Designing an antibody Fv against a cyanobacterial aminotransferase

The target is a pyridoxal phosphate-dependent enzyme of the aminotransferase class I/II fold from Cyanophyceae, possibly just one domain of it.

Target sequence: MSVYQNRRNIIVEGLQSLGWPIEPPKAILYIWVPVPKGYTSTEFVTLLLEKCGPIVPPGNGSGAAGESFFRIALTVADERMHEAIQRIRDAEIRYEA

Starting antibody: VH: QVKLVQSGAEVKKPGASVKVSCKASGYTFTYYIIAWVRQAPGQGLEWIGEIFVAGGAPNYAQKFQGRATMTADTSTSTVYMELSSLRSEDTAVYYCARLPYSDSDTEVWGQGTTVTVSS VL: DIQMTQSPSSLSASVGDRVTITCQASQDIEDMLNWYQQKPGKAPKLLIYYADNLESGVPSRFSGSGSGTDYTFTISSLQPEDIATYYCQQHDLDSATFGGGTKVEIK

Co-folded model of the target and the binder:
């Protein structure tokens, strides 16, 4: 299993356990993840940065269209992915449509 | 069946613009990234850019920044790629491709759209 | 944008031969490299992703390897239906780049 498949599985399974309706990507280096109800993409990315550190590059900024999703890069080491998921869980952040 | 159906062949003069459409069917449109790739006659593949149709800003190859514009219409499940200030070297077959969303997916390609730029 | 140098640009081999194609990236791409097959008049087909993962339905005679900047695509025993042009592709967070392609022919 490639390094990216391992990292992918950690983050996707973690986010799925917190309610996100996402699937593990194939052949790409990032995941677009829906933002929970009640947040703009900027607000949620800021919250994640404060709680979990810099696991999220900014969404591609094109106004309102980018505010419903944020992007997670698969370039972060396994240990940091595990830690990020645990911090999100501890902060009681969950996906709600 | 998952399908990407592109608009028909175009003949354009230098300096004009062309807008190619790519209509998707058979899957959940908003989950996927659509890429655009072109191939000039007898030449290799050239990546133009990609768009996450649900809301991400498009990414373009540096060569196409400022000339290519990608948009998506989720109500019709259609992606558009517009190329402006056409030159003869823009003559190519233009493909749209749906990138895989998950391990259970495959990459799906449109049939290609021939764009000819001549005086 | 990352530059991809693919070699050779063309090759000719006999049925049953081992065929090897290489791609070199302008910087470390950490195995984010795909291989495509394109037959004349058709859209490209993804064969290998993440450097060494075989796409579903692709014959096992195709394989990929490499790391860092240097990647290799191998056909272990060339078949007549493998006549095509092969491309590597690097895909990073914000762009993608194809190699120049390798046209494979039967002697």
């Amino acid at each position: 299993m490639s390094v990216y498949q391992n990292r992918r599985n950690i983050i996707v399974e973690g986010l799925q356990s917190l309610g996100w309706p996402i699937e593990p990507p194939k052949a790409i280096l990032y995941i677009w993840v829906p933002v929970p109800k009640g947040y703009t993409s900027t607000e949620f990315v800021t919250l994640l940065l404060e709680k979990c550190g810099p696991i999220v590059p900014p969404g591609n900024g094109s106004g309102a269209a980018g505010e419903s999703f944020f992007r997670i890069a698969l370039t972060v080491a396994d240990e940091r992915m595990h830690e990020a998921i645990q911090r999100i869980r501890d902060a009681e952040i969950r996906y709600e449509a | 069946q998952v399908k990407l159906v592109q608009s028909g062949a175009e003949v354009k003069k230098p300096g004009a613009s062309v807008k190619v459409s790519c209509k998707a069917s058979g899957y959940t449109f908003t989950y996927y990234i659509i890429a655009w790739v072109r191939q000039a006659p007898g030449q290799g593949l050239e990546w133009i850019g990609e768009i996450f149709v649900a809301g991400g800003a498009p990414n373009y190859a540096q060569k196409f920044q400022g000339r290519a514009t990608m948009t998506a219409d989720t109500s019709t499940s259609t992606v558009y790629m517009e190329l402006s200030s056409l030159r003869s070297e823009d003559t190519a077959v233009y493909y749209c491709a749906r990138l895989p969303y998950s391990d259970s997916d495959t990459e799906v390609w449109g049939q290609g759209t021939t764009v000819t730029v001549s005086s | 944008d990352i530059q991809m140098t693919q070699s050779p640009s063309s090759l000719s081999a006999s049925v049953g031969d081992r065929v090897t194609i290489t791609c070199q990236a302008s910087q470390d791409i950490e195995d984010m490299l795909n291989w495509y097959q394109q037959k004349p008049g058709k859209a490209p087909k993804l064969l290998i992703y993440y450097a060494d993962n075989l796409e579903s339905g692709v014959p096992s005679r195709f394989s990929g390897s490499g790391s860092g900047t240097d990647y290799t695509f191998t056909i272990s025993s060339l078949q007549p239906e493998d006549i095509a042009t092969y491309y590597c592709q690097q895909h990073d967070l914000d762009s993608a780049t194809f190699g120049g392609g390798t046209k494979v022919e039967i002697k």

The site spans the helix around Tyr4 and Arg8, loops at Glu23–Leu29 and Gly61–Glu67, and strands carrying Tyr30, Trp32, Phe69 and Arg71. Antibody residues are prefixed H: (heavy) or L: (light), target residues have no prefix, and numbering is sequential along each chain. The parent is the best design so far. All structures and binding outcomes here are computed predictions, not measurements.

Design 1. Problem: H:Ser102 rests against Glu23, while L:Leu93 contacts Leu29, Tyr30, Ala73 and, through a backbone hydrogen bond, Arg71. Does H:Ser102Asn + L:Leu93Tyr improve binding? Solution: No, predicted binding is about the same, and the parent stays. The asparagine hydrogen-bonds to Glu23, and the tyrosine exchanges Leu29 for Pro57, apparently an even trade overall.

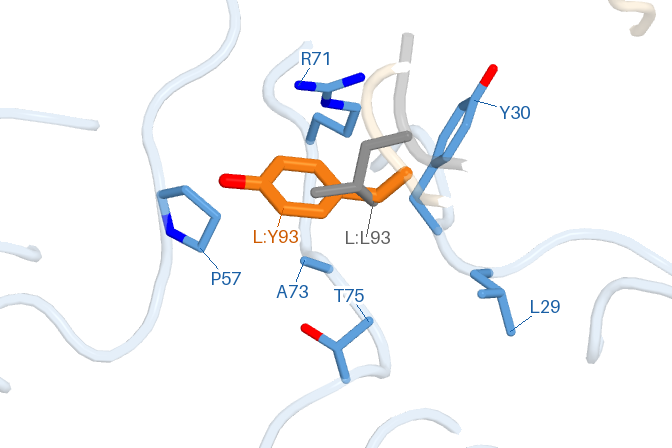
L:Leu93Tyr near Tyr30, Pro57 and Arg71, with the old side chain gray, the new one orange and target residues blue. In every panel, a dashed line is a polar contact in that particular model; a bond that most other predictions lack is treated as absent in the text.

Design 2. Problem: H:Glu50 hydrogen-bonds to Tyr30, and H:Asp105 makes a backbone hydrogen bond with Lys26. Is H:Glu50Val + H:Asp105Tyr a tighter or looser binder? Solution: Far looser in the prediction, with no reliable placement on the target. Valine cannot keep the Tyr30 bond, and tyrosine removes a negative charge near Lys26; either could be responsible.

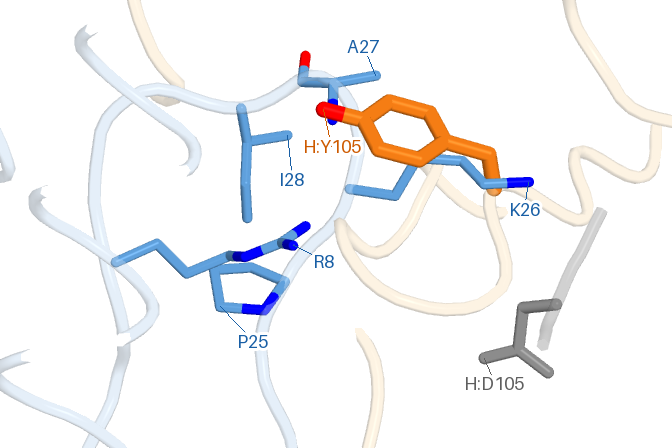
H:Asp105Tyr laid onto the parent's pose, near Arg8 and Lys26.

Design 3. Problem: H:Ala54 sits against Phe69, and L:Asp92 grazes Leu29 and Tyr30. Does H:Ala54Val + L:Asp92Leu bind better? Solution: No, computed binding is much worse, and the binding orientation becomes uncertain. Branched valine may crowd Phe69, or losing the aspartate may unsettle CDR-L3.

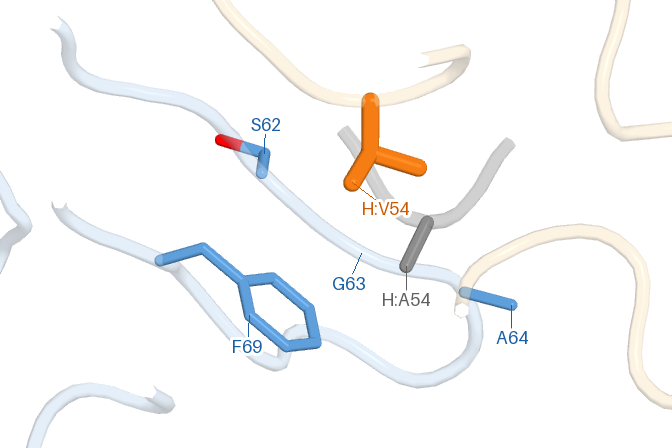
H:Ala54Val near Gly63 and Phe69.

Design 4. Problem: H:Ala57 brushes Asn60, while H:Tyr101 lies against Glu23 and hydrogen-bonds to its backbone. Is H:Ala57Pro + H:Tyr101Asn an improvement? Solution: Yes, predicted binding improves, and this becomes the parent. Neither new residue makes much contact, but L:Asn34 takes over from L:Tyr50 in bonding to the Ala27 backbone, and L:Glu55 nestles against Lys26. The benefit may be indirect, through reseating of the loops.

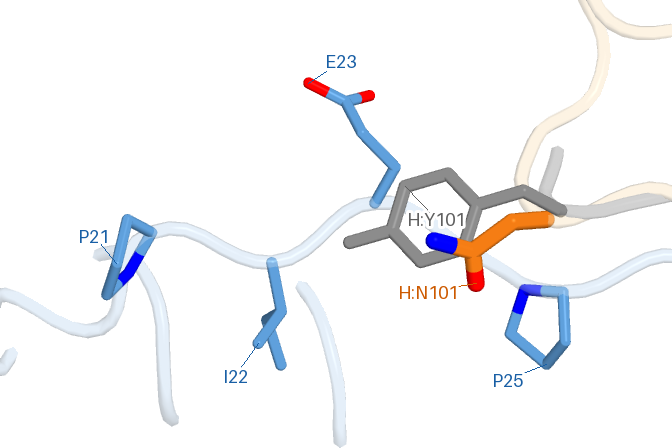
H:Tyr101Asn near Glu23 and Pro25.

Design 5. Problem: H:Ala54 contacts Phe69, and the framework residue L:Tyr49 covers Lys26 and Ala27. Does H:Ala54Met + L:Tyr49Met tighten or loosen binding? Solution: Modelled binding loosens greatly, leaving no trustworthy complex. Position 54 may again be too cramped, or flexible methionine may poorly replace the flat ring against Lys26.

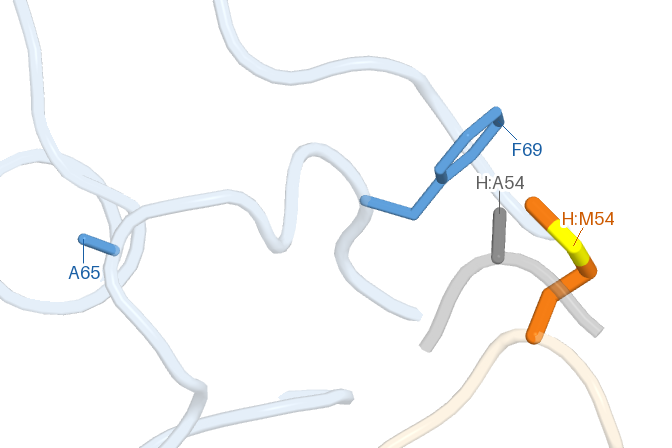
H:Ala54Met near Ala65 and Phe69.

Design 6. Problem: H:Ile33 touches Tyr30 and Trp32, while L:Glu30 hydrogen-bonds to Tyr4 and forms a salt bridge with Arg7. Does H:Ile33Trp + L:Glu30Trp strengthen binding? Solution: No, it is predicted to bind far worse, without a dependable pose. Both tryptophans add bulk at established contacts, and one removes a charge pair, so either could disrupt the fit.

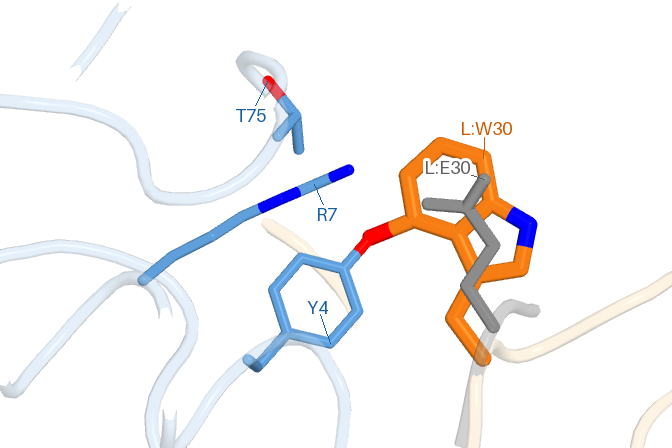
L:Glu30Trp near Tyr4 and Arg7.

Design 7. Problem: H:Phe52 lies against Trp32 and Phe69, and L:Met32 nestles among Tyr4, Ala27, Ile28 and Leu29. Does H:Phe52Trp + L:Met32Glu improve on the parent? Solution: No, the prediction is a large regression with no clear docking arrangement. Burying glutamate among nonpolar groups is probably costly, and the larger ring may also fit poorly.

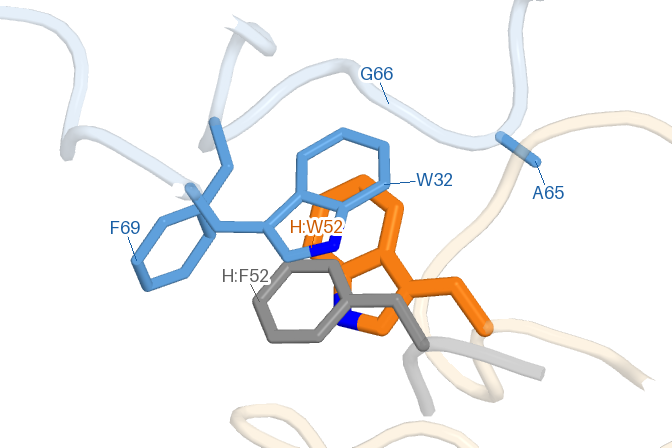
H:Phe52Trp near Trp32 and Phe69.

Design 8. Problem: H:Ala54 meets Phe69, while H:Asn101 skims Glu23, Pro24 and Pro25. Is H:Ala54Gly + H:Asn101Gly tighter or looser? Solution: Neither; computed affinity roughly matches the parent, which is retained. Both glycines make only faint contact, but H:Ser102 gains a hydrogen bond to Glu23 and H:Asp103 reaches Pro24, perhaps compensating.

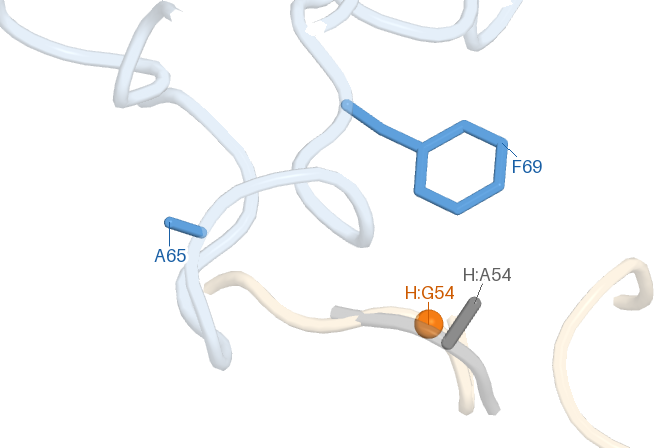
H:Ala54Gly near Ala65 and Phe69.

Design 9. Problem: H:Leu99 grazes Ile28, and L:Asn53 hydrogen-bonds to Gln5. Does H:Leu99Gly + L:Asn53Leu bind better? Solution: No, predicted binding is worse. Glycine makes no lasting contact, and leucine touches Gln5 without bonding to it. The lost polar partner or a floppier CDR-H3 could explain the decline.

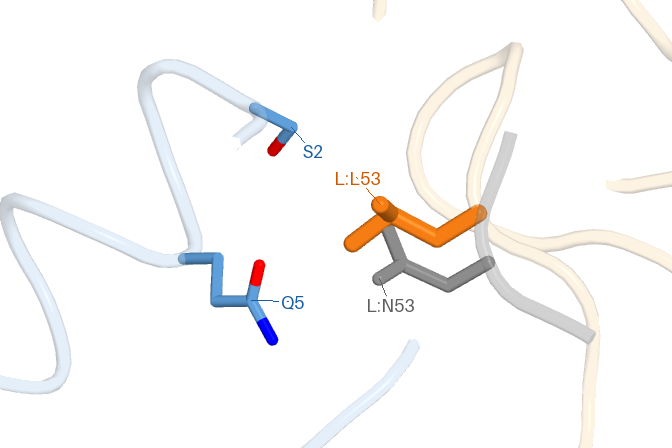
L:Asn53Leu near Ser2 and Gln5.

Design 10. Problem: H:Gly55 lightly touches Trp32 and Ser62, and H:Ser102 rests on Glu23. Is H:Gly55Ala + H:Ser102Gly an improvement? Solution: Yes, modelled binding improves, and both substitutions carry forward. Alanine fits against Trp32, Gly66 and Phe69, with a backbone-to-backbone hydrogen bond to Gly66, while glycine makes a similar bond to Pro24. The methyl group probably fills a gap, and glycine may let CDR-H3 approach more closely.

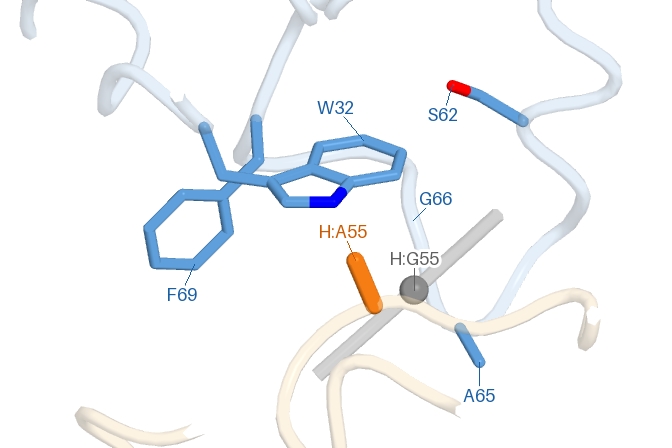
H:Gly55Ala near Trp32, Gly66 and Phe69.

Design 11. Problem: H:Leu99 brushes Ile28, and H:Pro100 leans on Lys26. Is H:Leu99Arg + H:Pro100Tyr tighter or looser? Solution: Much looser, as predicted by the model. Arginine bonds to the Ala27 backbone and tyrosine meets Pro25, but H:Gly102 loses its Pro24 bond and H:Ala55 leaves Phe69. Adding bulk while removing a rigid proline probably reshapes CDR-H3.

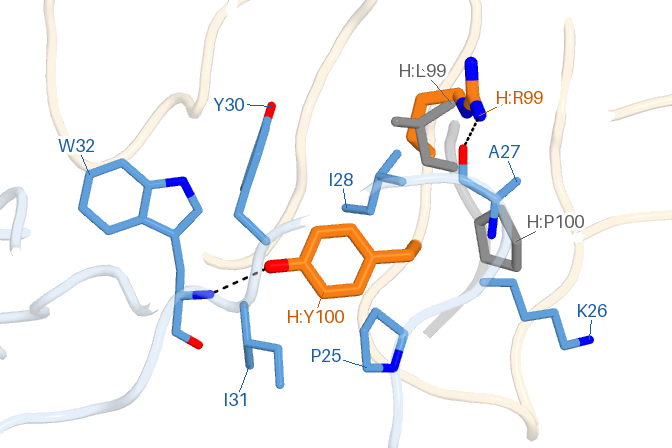
H:Leu99Arg + H:Pro100Tyr near Pro25, Lys26, Ala27 and Ile28.

Design 12. Problem: H:Leu99 skims Ile28, while L:Tyr50 contacts Tyr4, Gln5, Lys26 and Ala27 and hydrogen-bonds to the Pro25 and Ile28 backbones. Does H:Leu99Phe + L:Tyr50Leu help binding? Solution: No, computed binding falls sharply. Phenylalanine presses on Ile28, and leucine touches Tyr4, Ala27 and Leu29 but loses the hydrogen bonds. L:Met32 also slips off Tyr4 and Ala27. The tyrosine may organize this region, though phenylalanine's bulk could share the blame.

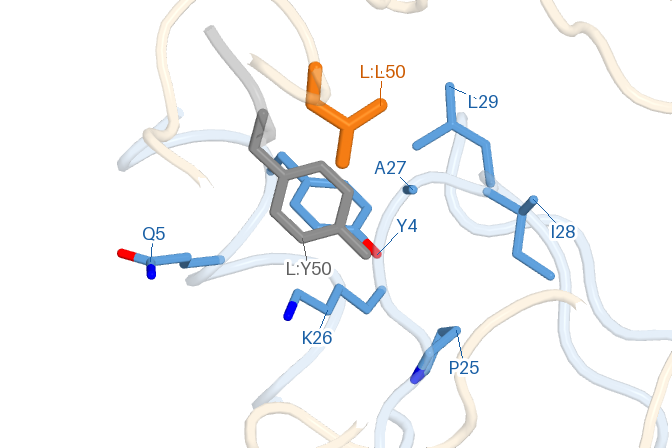
L:Tyr50Leu near Tyr4, Gln5, Ala27 and Ile28.

Design 13. Problem: H:Leu99 has only glancing contact with Ile28, and L:Asn53 bonds to Gln5. Does H:Leu99Val + L:Asn53Asp improve binding? Solution: No, predicted binding is essentially unchanged, so the parent stands. Valine settles against Ile28, and aspartate hydrogen-bonds to Ser2 instead. Keeping one position aliphatic and the other polar seems to preserve their roles.

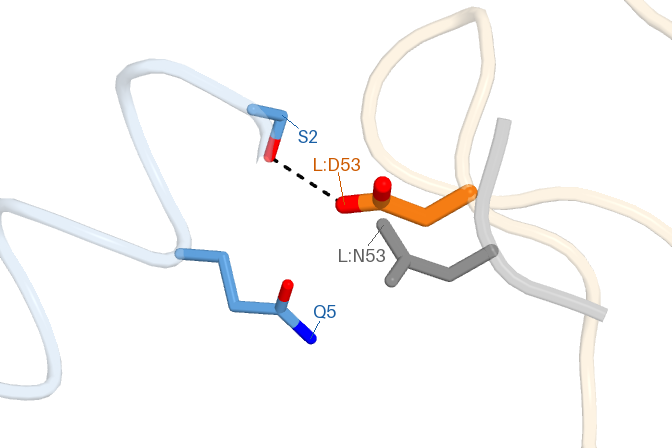
L:Asn53Asp near Ser2 and Gln5.

Design 14. Problem: H:Glu50 hydrogen-bonds to Tyr30, and L:Asp31 grazes Ser2, Val3 and Tyr4. Is H:Glu50Tyr + L:Asp31Glu tighter or looser? Solution: Tighter in the prediction, making it the new parent. Tyrosine lies against Tyr30 and hydrogen-bonds to Arg71, while the longer glutamate reaches the Val3 backbone. These gains seemingly outweigh lost contacts, including H:Ile33 with Tyr30 and H:Ala55 with Phe69.

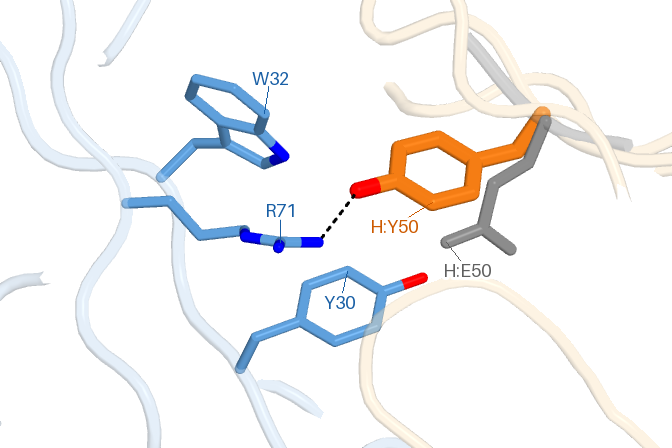
H:Glu50Tyr near Tyr30, Trp32 and Arg71.

Design 15. Problem: H:Tyr50 engages Tyr30 and Arg71, while H:Ala54 touches Phe69 and shares a backbone hydrogen bond with Gly63. Does H:Tyr50Glu + H:Ala54Gly bind better? Solution: No, modelled binding is worse. Glutamate restores the Tyr30 hydrogen bond but gives up Arg71, glycine loses the Gly63 bond, and L:Glu31 releases Val3. Since H:Ala54Gly was tolerated in design 8, losing the tyrosine is the likelier cause, though this pairing cannot prove it.

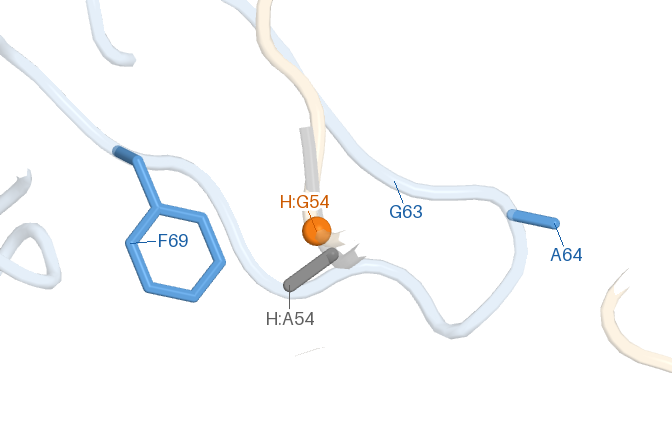
H:Ala54Gly near Gly63, Ala64 and Phe69.

The best overall is design 14, which combines H:Glu50Tyr + H:Gly55Ala + H:Ala57Pro + H:Tyr101Asn + H:Ser102Gly + L:Asp31Glu. It is predicted to bind far better than the starting antibody, with a confidently modelled interface.

Final antibody: VH: QVKLVQSGAEVKKPGASVKVSCKASGYTFTYYIIAWVRQAPGQGLEWIGYIFVAAGPPNYAQKFQGRATMTADTSTSTVYMELSSLRSEDTAVYYCARLPNGDSDTEVWGQGTTVTVSS VL: DIQMTQSPSSLSASVGDRVTITCQASQDIEEMLNWYQQKPGKAPKLLIYYADNLESGVPSRFSGSGSGTDYTFTISSLQPEDIATYYCQQHDLDSATFGGGTKVEIK

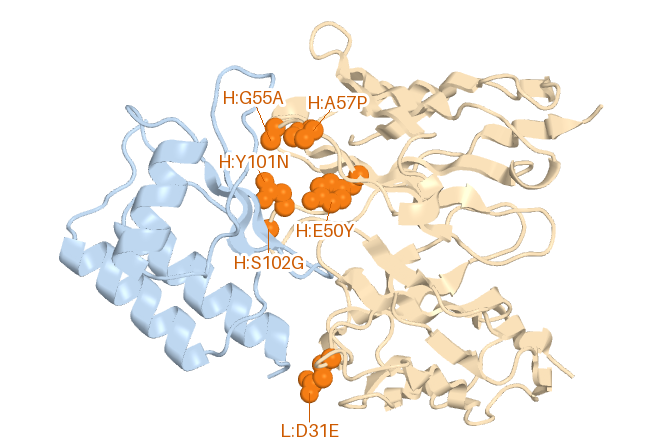
The whole final complex, with the target pale blue, the antibody pale orange and side chains that differ from the start as orange spheres.

What does this target want? Substitutions came in pairs, so individual roles remain inferences. On the Tyr30, Trp32 and Phe69 face, the predictions favor aromatic H:Tyr50 and H:Phe52, aliphatic H:Ile33, and small residues at H:54 and H:55. Between Tyr4 and the Lys26–Leu29 loop, they favor nonpolar L:Met32 and the rings of L:Tyr49 and L:Tyr50, with hydrogen bonds to the target backbone from L:Tyr50, L:Asn34 and L:Glu31. CDR-H3 fares best with leucine or valine at H:99, proline at H:100 and glycine at H:102.

The favored designs also keep a polar residue at L:53, a large hydrophobic one at L:93, and acids facing the target's positive charges: L:Glu30 with Arg7, H:Asp103 with Arg8, L:Glu55 with Lys26 and L:Asp94 with Arg71. The predictions argue against extra bulk at H:33, H:52, H:54 or H:99, burying a charge at L:32, and replacing the light-chain tyrosines or hydrogen-bonding side chains with purely nonpolar residues.